A glutamine, able to both give and accept hydrogen bonds, sits between an aspartate and a phenylalanine on the surface of SufE. This bacterial cysteine desulfuration protein is the target for a 91-residue helical minibinder.

Target sequence: MQTLEEKKTELTAKLKQIPNKDERLKFIIEQGKAMPPMADKFKIDQFLVKGCISKAWLFPQLKDGRILFHADSEAMIVKGIIAILLQVYSEATPEEVLQEDGSFLADVGVTEHLSMNRRNGLANVLKMIQAYATAFKAQS

Starting binder: HLSKKEIKELKKLIKKLKKNVKELKKKYKELEKKIKNNPDGDDVEENKELAELVEAAINVGIIYLLQYKEGIYNIEEIAKLLKYMKKLLNQ

Structure prediction before any mutation:
């Protein structure tokens, strides 16, 4: 079982080995394709990420003391970025989630070609992840 | 298989959860209004953070209500969430 920090370290190393922007974009899109689609019944307004021009949904389940995050998006680049985030944040304890601010995404060049609106949407995804972890921490 | 006592307790918790979701939705709208009406206020960041926590609690509550419809009952989790919702409502 890997901690959030171990998953972040491995993903960061993998992303830094990608030789150029085009291959990084391809990697991002492939991560989104690998993420299972959400069932339509969960694609409700309450789970929408605010500030995303393209629709994205995010919701959590607490399972064995760890948060399983579910997400989907109508935009392949957005779905890919969320999939990368969830490789780090999902199946982590609330405490682990709360200690990680997500700044590593900029460090590995994932945010380079996002429009300003999509960068704002990404910030709101991170805020939602933190708020869910806070709520589940109160339940532990 | 839940006992008759456990079913009665669950129905009480579900009714209370539905009520607290409605109250938190009202709280969320109040916070949005406060932020809009005083965007340069000293409490804007505190209000934004509270609004995010309120929204997350609403969404967790909705998840438990959806799971209840599917036969997944989360009795202890709902009870703990209700305590947290009460804390948020008092802020």
């Amino acid at each position: 079982m890997q901690t959030l920090e171990e998953k972040k370290t491995e993903l960061t190393a993998k992303l830094k080995q990608i030789p150029n922007k085009d291959e990084r974009l391809k990697f991002i899109i492939e991560q989104g394709k690998a993420m299972p689609p959400m069932a339509d019944k969960f694609k409700i307004d309450q789970f929408l990420v605010k500030g995303c021009i393209s629709k994205a949904w995010l919701f959590p389940q607490l399972k064995d003391g760890r948060i399983l995050f579910h997400a989907d998006s109508e935009a392949m680049i957005v779905k890919g970025i969320i999939a990368i985030l969830l490789q780090v944040y999902s199946e982590a304890t609330p405490e682990e989630v709360l200690q990680e601010d997500g700044s590593f995404l900029a460090d590995v060049g994932v945010t380079e070609h996002l429009s300003m609106n999509r960068r704002n949407g990404l910030a709101n995804v991170l805020k939602m992840i933190q708020a869910y972890a806070t709520a589940f921490k109160a339940q532990s | 298989h839940l006992s008759k006592k456990e079913i009665k307790e669950l129905k009480k918790l579900i009714k209370k959860l539905k009520k607290n979701v409605k109250e938190l939705k009202k709280k969320y709208k109040e916070l949005e209004k406060k932020i809009k009406n005083n965007p340069d206020g000293d409490d804007v960041e505190e209000n934004k953070e509270l609004a995010e926590l309120v929204e997350a609690a609403i969404n967790v509550g909705i998840i438990y209500l959806l799971q209840y419809k599917e036969g997944i009952y989360n009795i202890e989790e709902i009870a703990k969430l209700l305590k947290y919702m009460k804390k948020l409502l008092n802020q």

Every structure and outcome here is a prediction, with no binding measurement behind it. Each variant makes substitutions in the current lead, the best binder so far.

## A56→F and N59→S

The starting binder has no reliably modelled position on SufE. What do A56→F and N59→S, both in helix 2, do for it? Predicted binding is reduced. The variant cannot be placed either, so no contacts explain why.

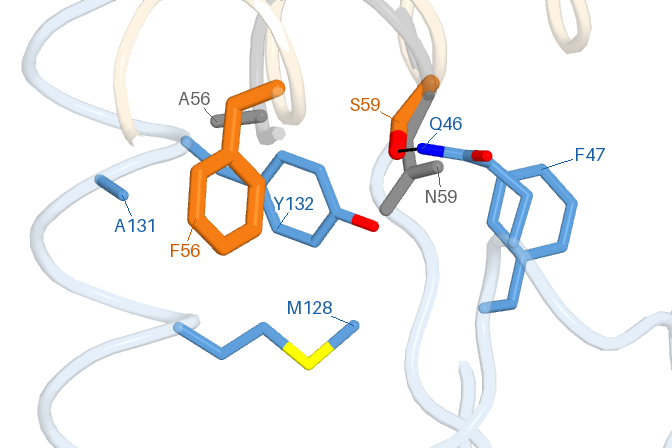
Binder A56→F and N59→S near target Q46, F47 and Y132, with old side chains gray, new ones orange and target residues blue. Throughout, dashed lines are the polar contacts of just the one model drawn; the description keeps to bonds found in a majority of the models.

## Y28→W

Does a larger ring in helix 1, Y28→W, make a difference? Predicted binding is essentially unchanged. Neither ring can be assigned a partner on the target, and the start remains the current lead.

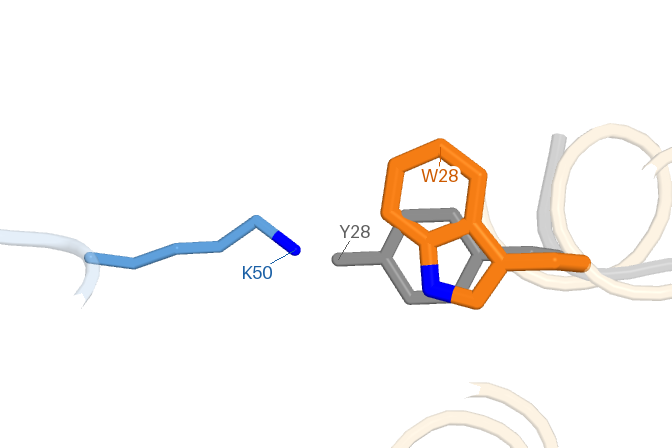
Binder Y28→W beside target K50.

## L53→V and E70→W

What if helix 2 takes a shorter side chain, L53→V, and trades a charge for a ring, E70→W? The variant underperforms in silico. With docking uncertain before and after, the cause stays open.

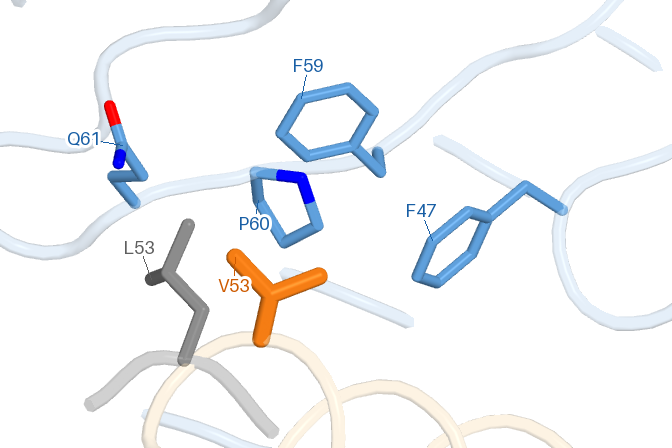
L53→V, with the old binder overlaid on the new pose and target F47, F59, P60 and Q61 drawn.

## V60→A and I63→V

How does helix 2 respond to two hydrophobic trims, V60→A and I63→V? The predicted effect is negative. Smaller side chains offer less surface to bury, though there is no dependable complex to support that reading.

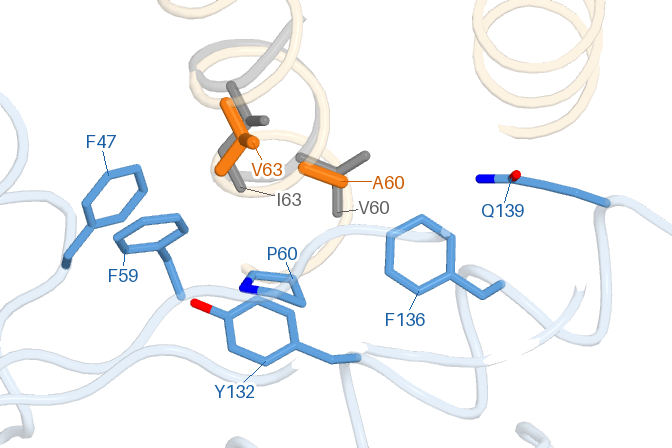
Binder V60→A and I63→V with target F47, F59, P60 and F136.

## A56→K and E70→A

What comes of adding a positive charge to helix 2 with A56→K while removing a negative one with E70→A? The pair is inferior by the score. The binder's placement is still unresolved, leaving no structural explanation.

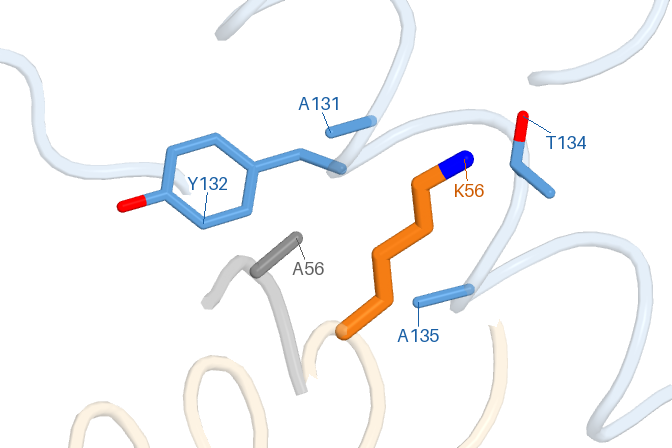
Binder A56→K near target A131, Y132, T134 and A135.

## K25→L and E55→Y

What happens when two charges go, through K25→L in helix 1 and E55→Y in helix 2? Predicted binding is improved, and this variant becomes the current lead.

The binder now has a defined position. Its Y55 hydrogen-bonds to the backbone of target Q46 and L48 and lies against Q46, K50 and M128, while its L25 only grazes target Q46. That suggests the tyrosine matters more, although the two substitutions arrive together.

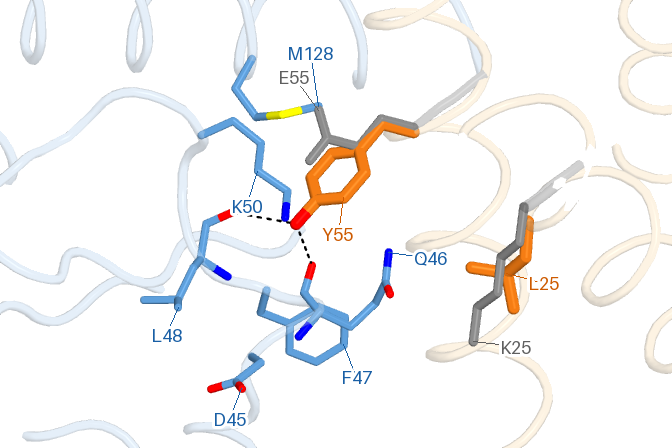
Binder K25→L and E55→Y with target Q46, L48, K50 and M128.

## I58→K and V60→S

In helix 2, I58 brushes target Q46 and V60 rests on target F136. Can they turn polar, as I58→K and V60→S? The modelled interaction gets much weaker, and the binder loses its defined position. Serine is probably a poor partner for a phenylalanine ring, though the new lysine may share the blame.

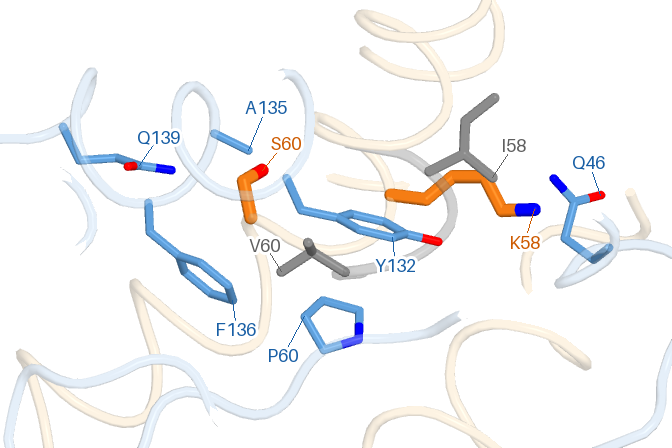
Binder I58→K and V60→S overlaid on the earlier design's pose, with target Q46, Y132 and F136.

## Y55→T and K80→I

Binder Y55 reaches the target backbone at Q46 and L48, and K80 in helix 3 leans on target Q139. What follows from Y55→T and K80→I? The variant underperforms the current lead in silico.

Binder I80 still meets Q139 and binder I63 picks up target P60, but T55 holds no lasting contact. Threonine seems too short to stand in for the ring.

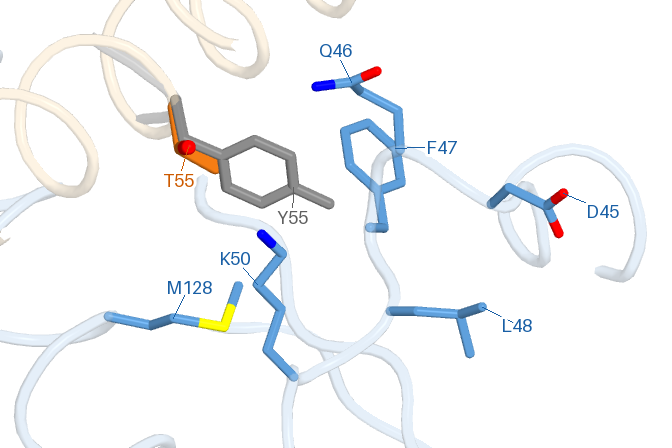
Binder Y55→T with target Q46, L48, K50 and M128.

## E77→R

E77 in helix 3 sits against target L62. Does reversing its charge with E77→R matter? The predicted effect is strongly positive, and the arginine is carried forward.

R77 touches the same leucine, and binder L81 gains contact with target Q139. So small a change in contacts hardly explains the gain; a better charge balance or a shift in helix 3 may contribute.

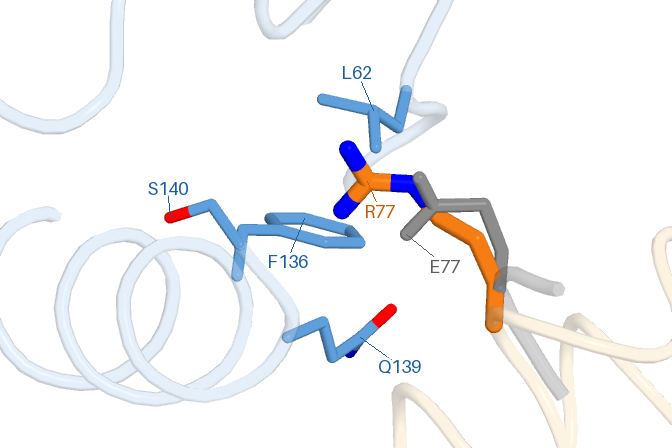
Binder E77→R with target L62, F136, Q139 and S140.

## V60→H and K80→M

With binder V60 against target F136 and binder K80 against target Q139, how do V60→H and K80→M fare? Predicted binding is sharply reduced, and the complex can no longer be modelled reliably. Histidine, like serine, brings polarity to a hydrophobic contact, which makes position 60 the likelier culprit, though neither is tested alone.

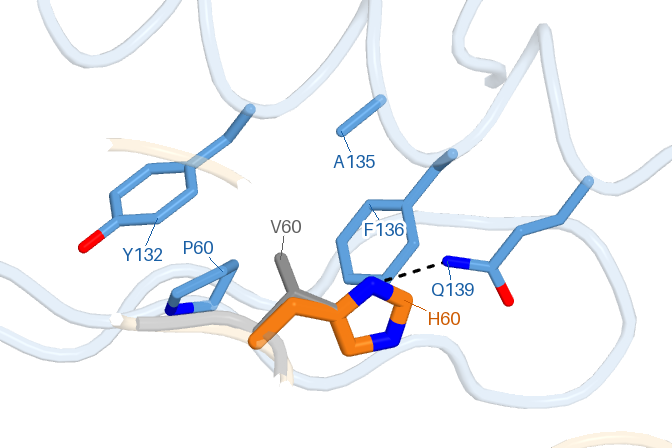
Binder V60→H with target P60, Y132 and F136.

## Y55→D and L66→W

Binder Y55 spans target Q46, L48, K50 and M128, while L66, farther along helix 2, touches target F42. What is the net result of Y55→D and L66→W? The variant is superior by the score and becomes the current lead.

W66 covers target F42, I44 and F47, although binder I62 loses F47. D55 hydrogen-bonds to target Q46 and forms a salt bridge with target K50. The broad tryptophan ring plausibly suits the hydrophobic patch, while the salt bridge may partly make up for the missing tyrosine.

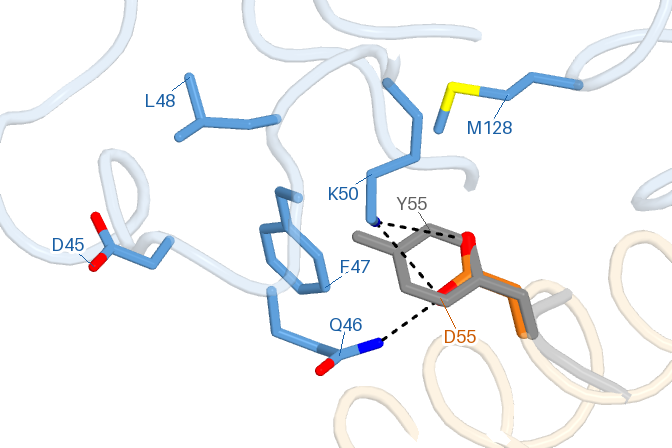
Binder Y55→D with target Q46, K50 and M128.

## E52→V and D55→Y

Helix 2 now pairs E52 with target K127 and D55 with target K50. What if those salt bridges are given up through E52→V and D55→Y? The modelled interaction gets stronger, and both substitutions are kept.

V52 nestles against target K127 and M128, and Y55 recovers its backbone hydrogen bonds and packing. Binder V60 gains target Y132 as binder I58 leaves target Q46. Salt bridges near the surface compete with water, so covering the methionine and the lysines' carbon chains may be worth more.

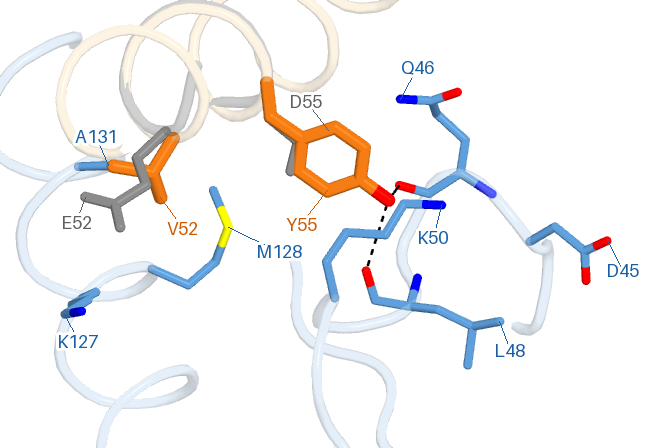
Binder E52→V and D55→Y with target Q46, K50, K127 and M128.

## A56→F

Binder A56 faces target A131 and Y132. What does A56→F do on its own? The predicted effect is strongly negative. No trustworthy docking remains, probably because a phenyl ring cannot fit where a methyl group sits against the target helix. The earlier variants with phenylalanine or lysine here agree with that reading.

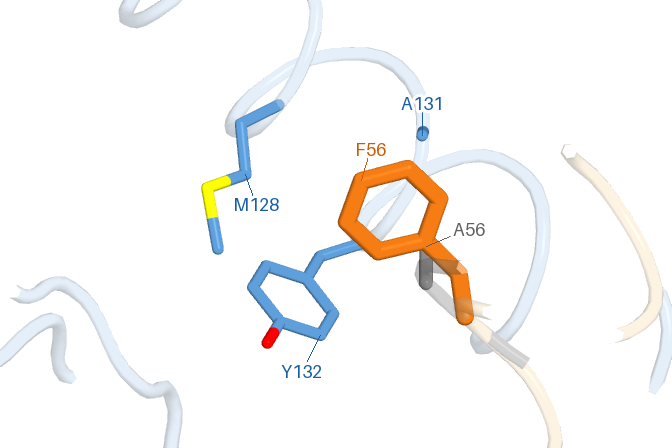
Binder A56→F with target M128, A131 and Y132.

## Y28→H

Y28 in helix 1 lies along target K50. How does a smaller ring, Y28→H, compare? Predicted binding is about the same, and the current lead stays. Histidine only skims the lysine. Since tryptophan was also neutral in the starting binder, this contact appears to count for little.

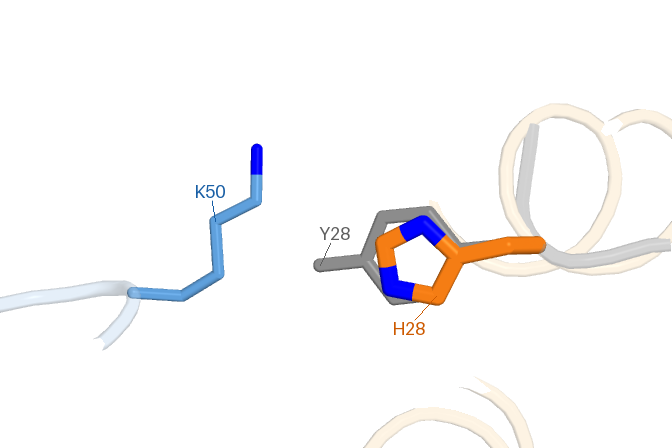
Binder Y28→H beside target K50.

## L53→G and Y55→F

Binder L53 touches target A131 and T134, and binder Y55 hydrogen-bonds to the target backbone. What happens when L53→G removes a side chain and Y55→F removes a hydroxyl? The variant is level with the current lead by the score and is not kept.

G53 hardly reaches A131, and F55 loses the hydrogen bonds but still presses on target Q46, K50 and M128. The ring's packing may therefore matter more than its hydroxyl.

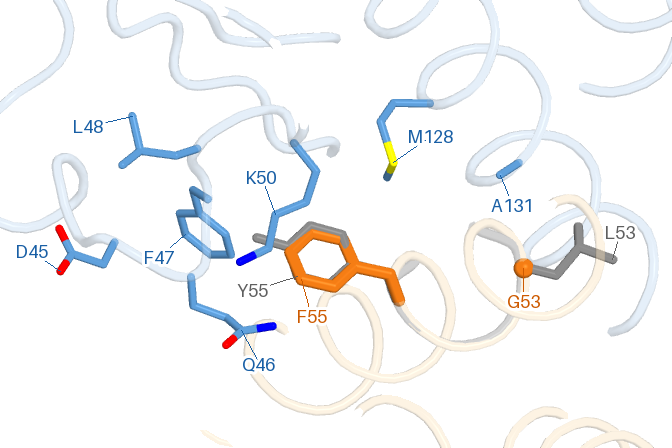
Binder L53→G and Y55→F with target Q46, K50, M128 and A131.

## Y55→D and Y84→S

Binder Y55 covers target Q46, K50 and M128, and Y84 in helix 3 covers target A135 and A138. How do Y55→D and Y84→S play out? The variant underperforms by a wide margin in silico.

D55 hydrogen-bonds to Q46, this time without a salt bridge, and S84 scarcely meets A138. Because an earlier lead carried aspartate at 55, losing the ring at 84 is a plausible cause, but the effects are not separated.

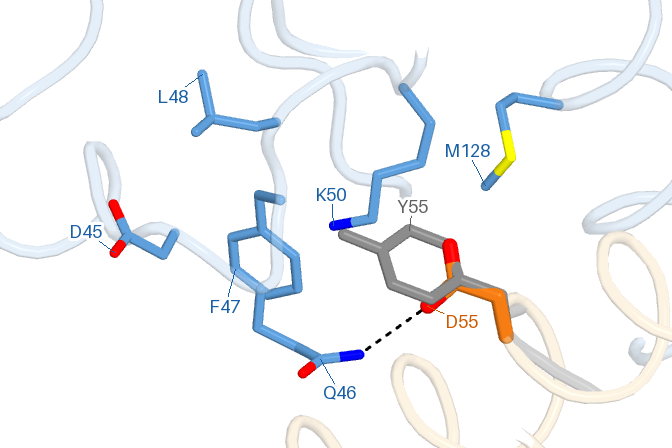
Binder Y55→D with target Q46, L48, K50 and M128.

## A56→F and I63→Y

Binder A56 adjoins target A131 and Y132, while binder I63 sits among target F47, F59 and P60. What does pairing A56→F with I63→Y bring? The modelled interaction gets far weaker, and the binder's position becomes uncertain. A56→F does that alone, so little can be concluded about the tyrosine.

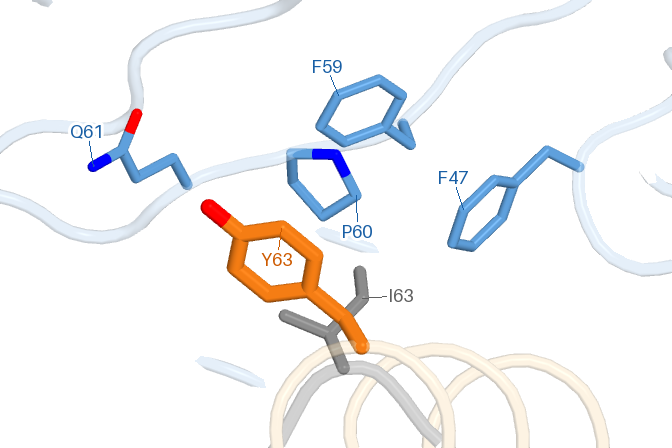
Binder I63→Y with target F47, F59, P60 and Q61.

## L25→K and Y55→R

Binder L25 lightly touches target Q46, and binder Y55 both packs and hydrogen-bonds nearby. What is the effect of two positive charges, L25→K and Y55→R? Predicted binding is roughly unchanged, so the current lead stands.

K25 is as peripheral as the leucine was. R55 hydrogen-bonds to the backbone of target D45, Q46 and L48 and runs alongside K50, while binder I58 regains target Q46. Repulsion from that lysine may cancel what the new contacts add.

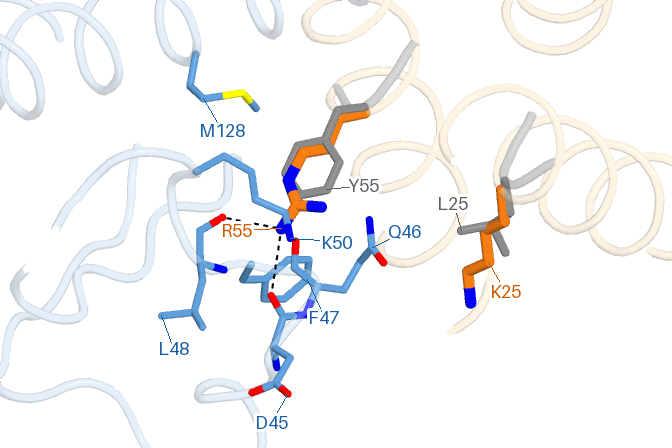
Binder L25→K and Y55→R with target D45, Q46, L48 and K50.

## What SufE asks of a binder

The best design overall carries K25→L, E52→V, E55→Y, L66→W and E77→R. It far outperforms the start in silico and has a confidently modelled interface.

Final binder: HLSKKEIKELKKLIKKLKKNVKELLKKYKELEKKIKNNPDGDDVEENKELAVLVYAAINVGIIYLWQYKEGIYNIERIAKLLKYMKKLLNQ

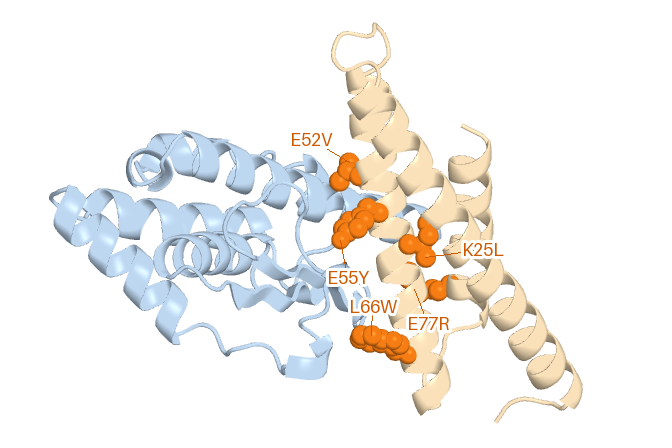
The final complex, with the target pale blue, the binder pale orange and side chains that differ from the start as orange spheres.

The predictions favor a largely hydrophobic face on binder helix 2: valine at 52 against target K127 and M128, a small alanine at 56, valine at 60 against target Y132 and F136, isoleucine at 63, and tryptophan at 66 over target F42, I44 and F47. Position 55 seems best served by a side chain long enough to pack on target K50, such as tyrosine, phenylalanine or arginine. Amid these, binder N59 hydrogen-bonds to target Q46 and Y132, and binder Y64 to target Q139, though neither is tested alone.

On helix 3, the models prefer arginine to glutamate at 77 and probably a ring at 84, with binder K80 and L81 resting on target Q139. Binder positions 25, 28 and 53 look tolerant. The predictions argue most clearly against bulk at 56 and, from paired substitutions, against polar residues at 60 and short side chains at 55 and 84 together.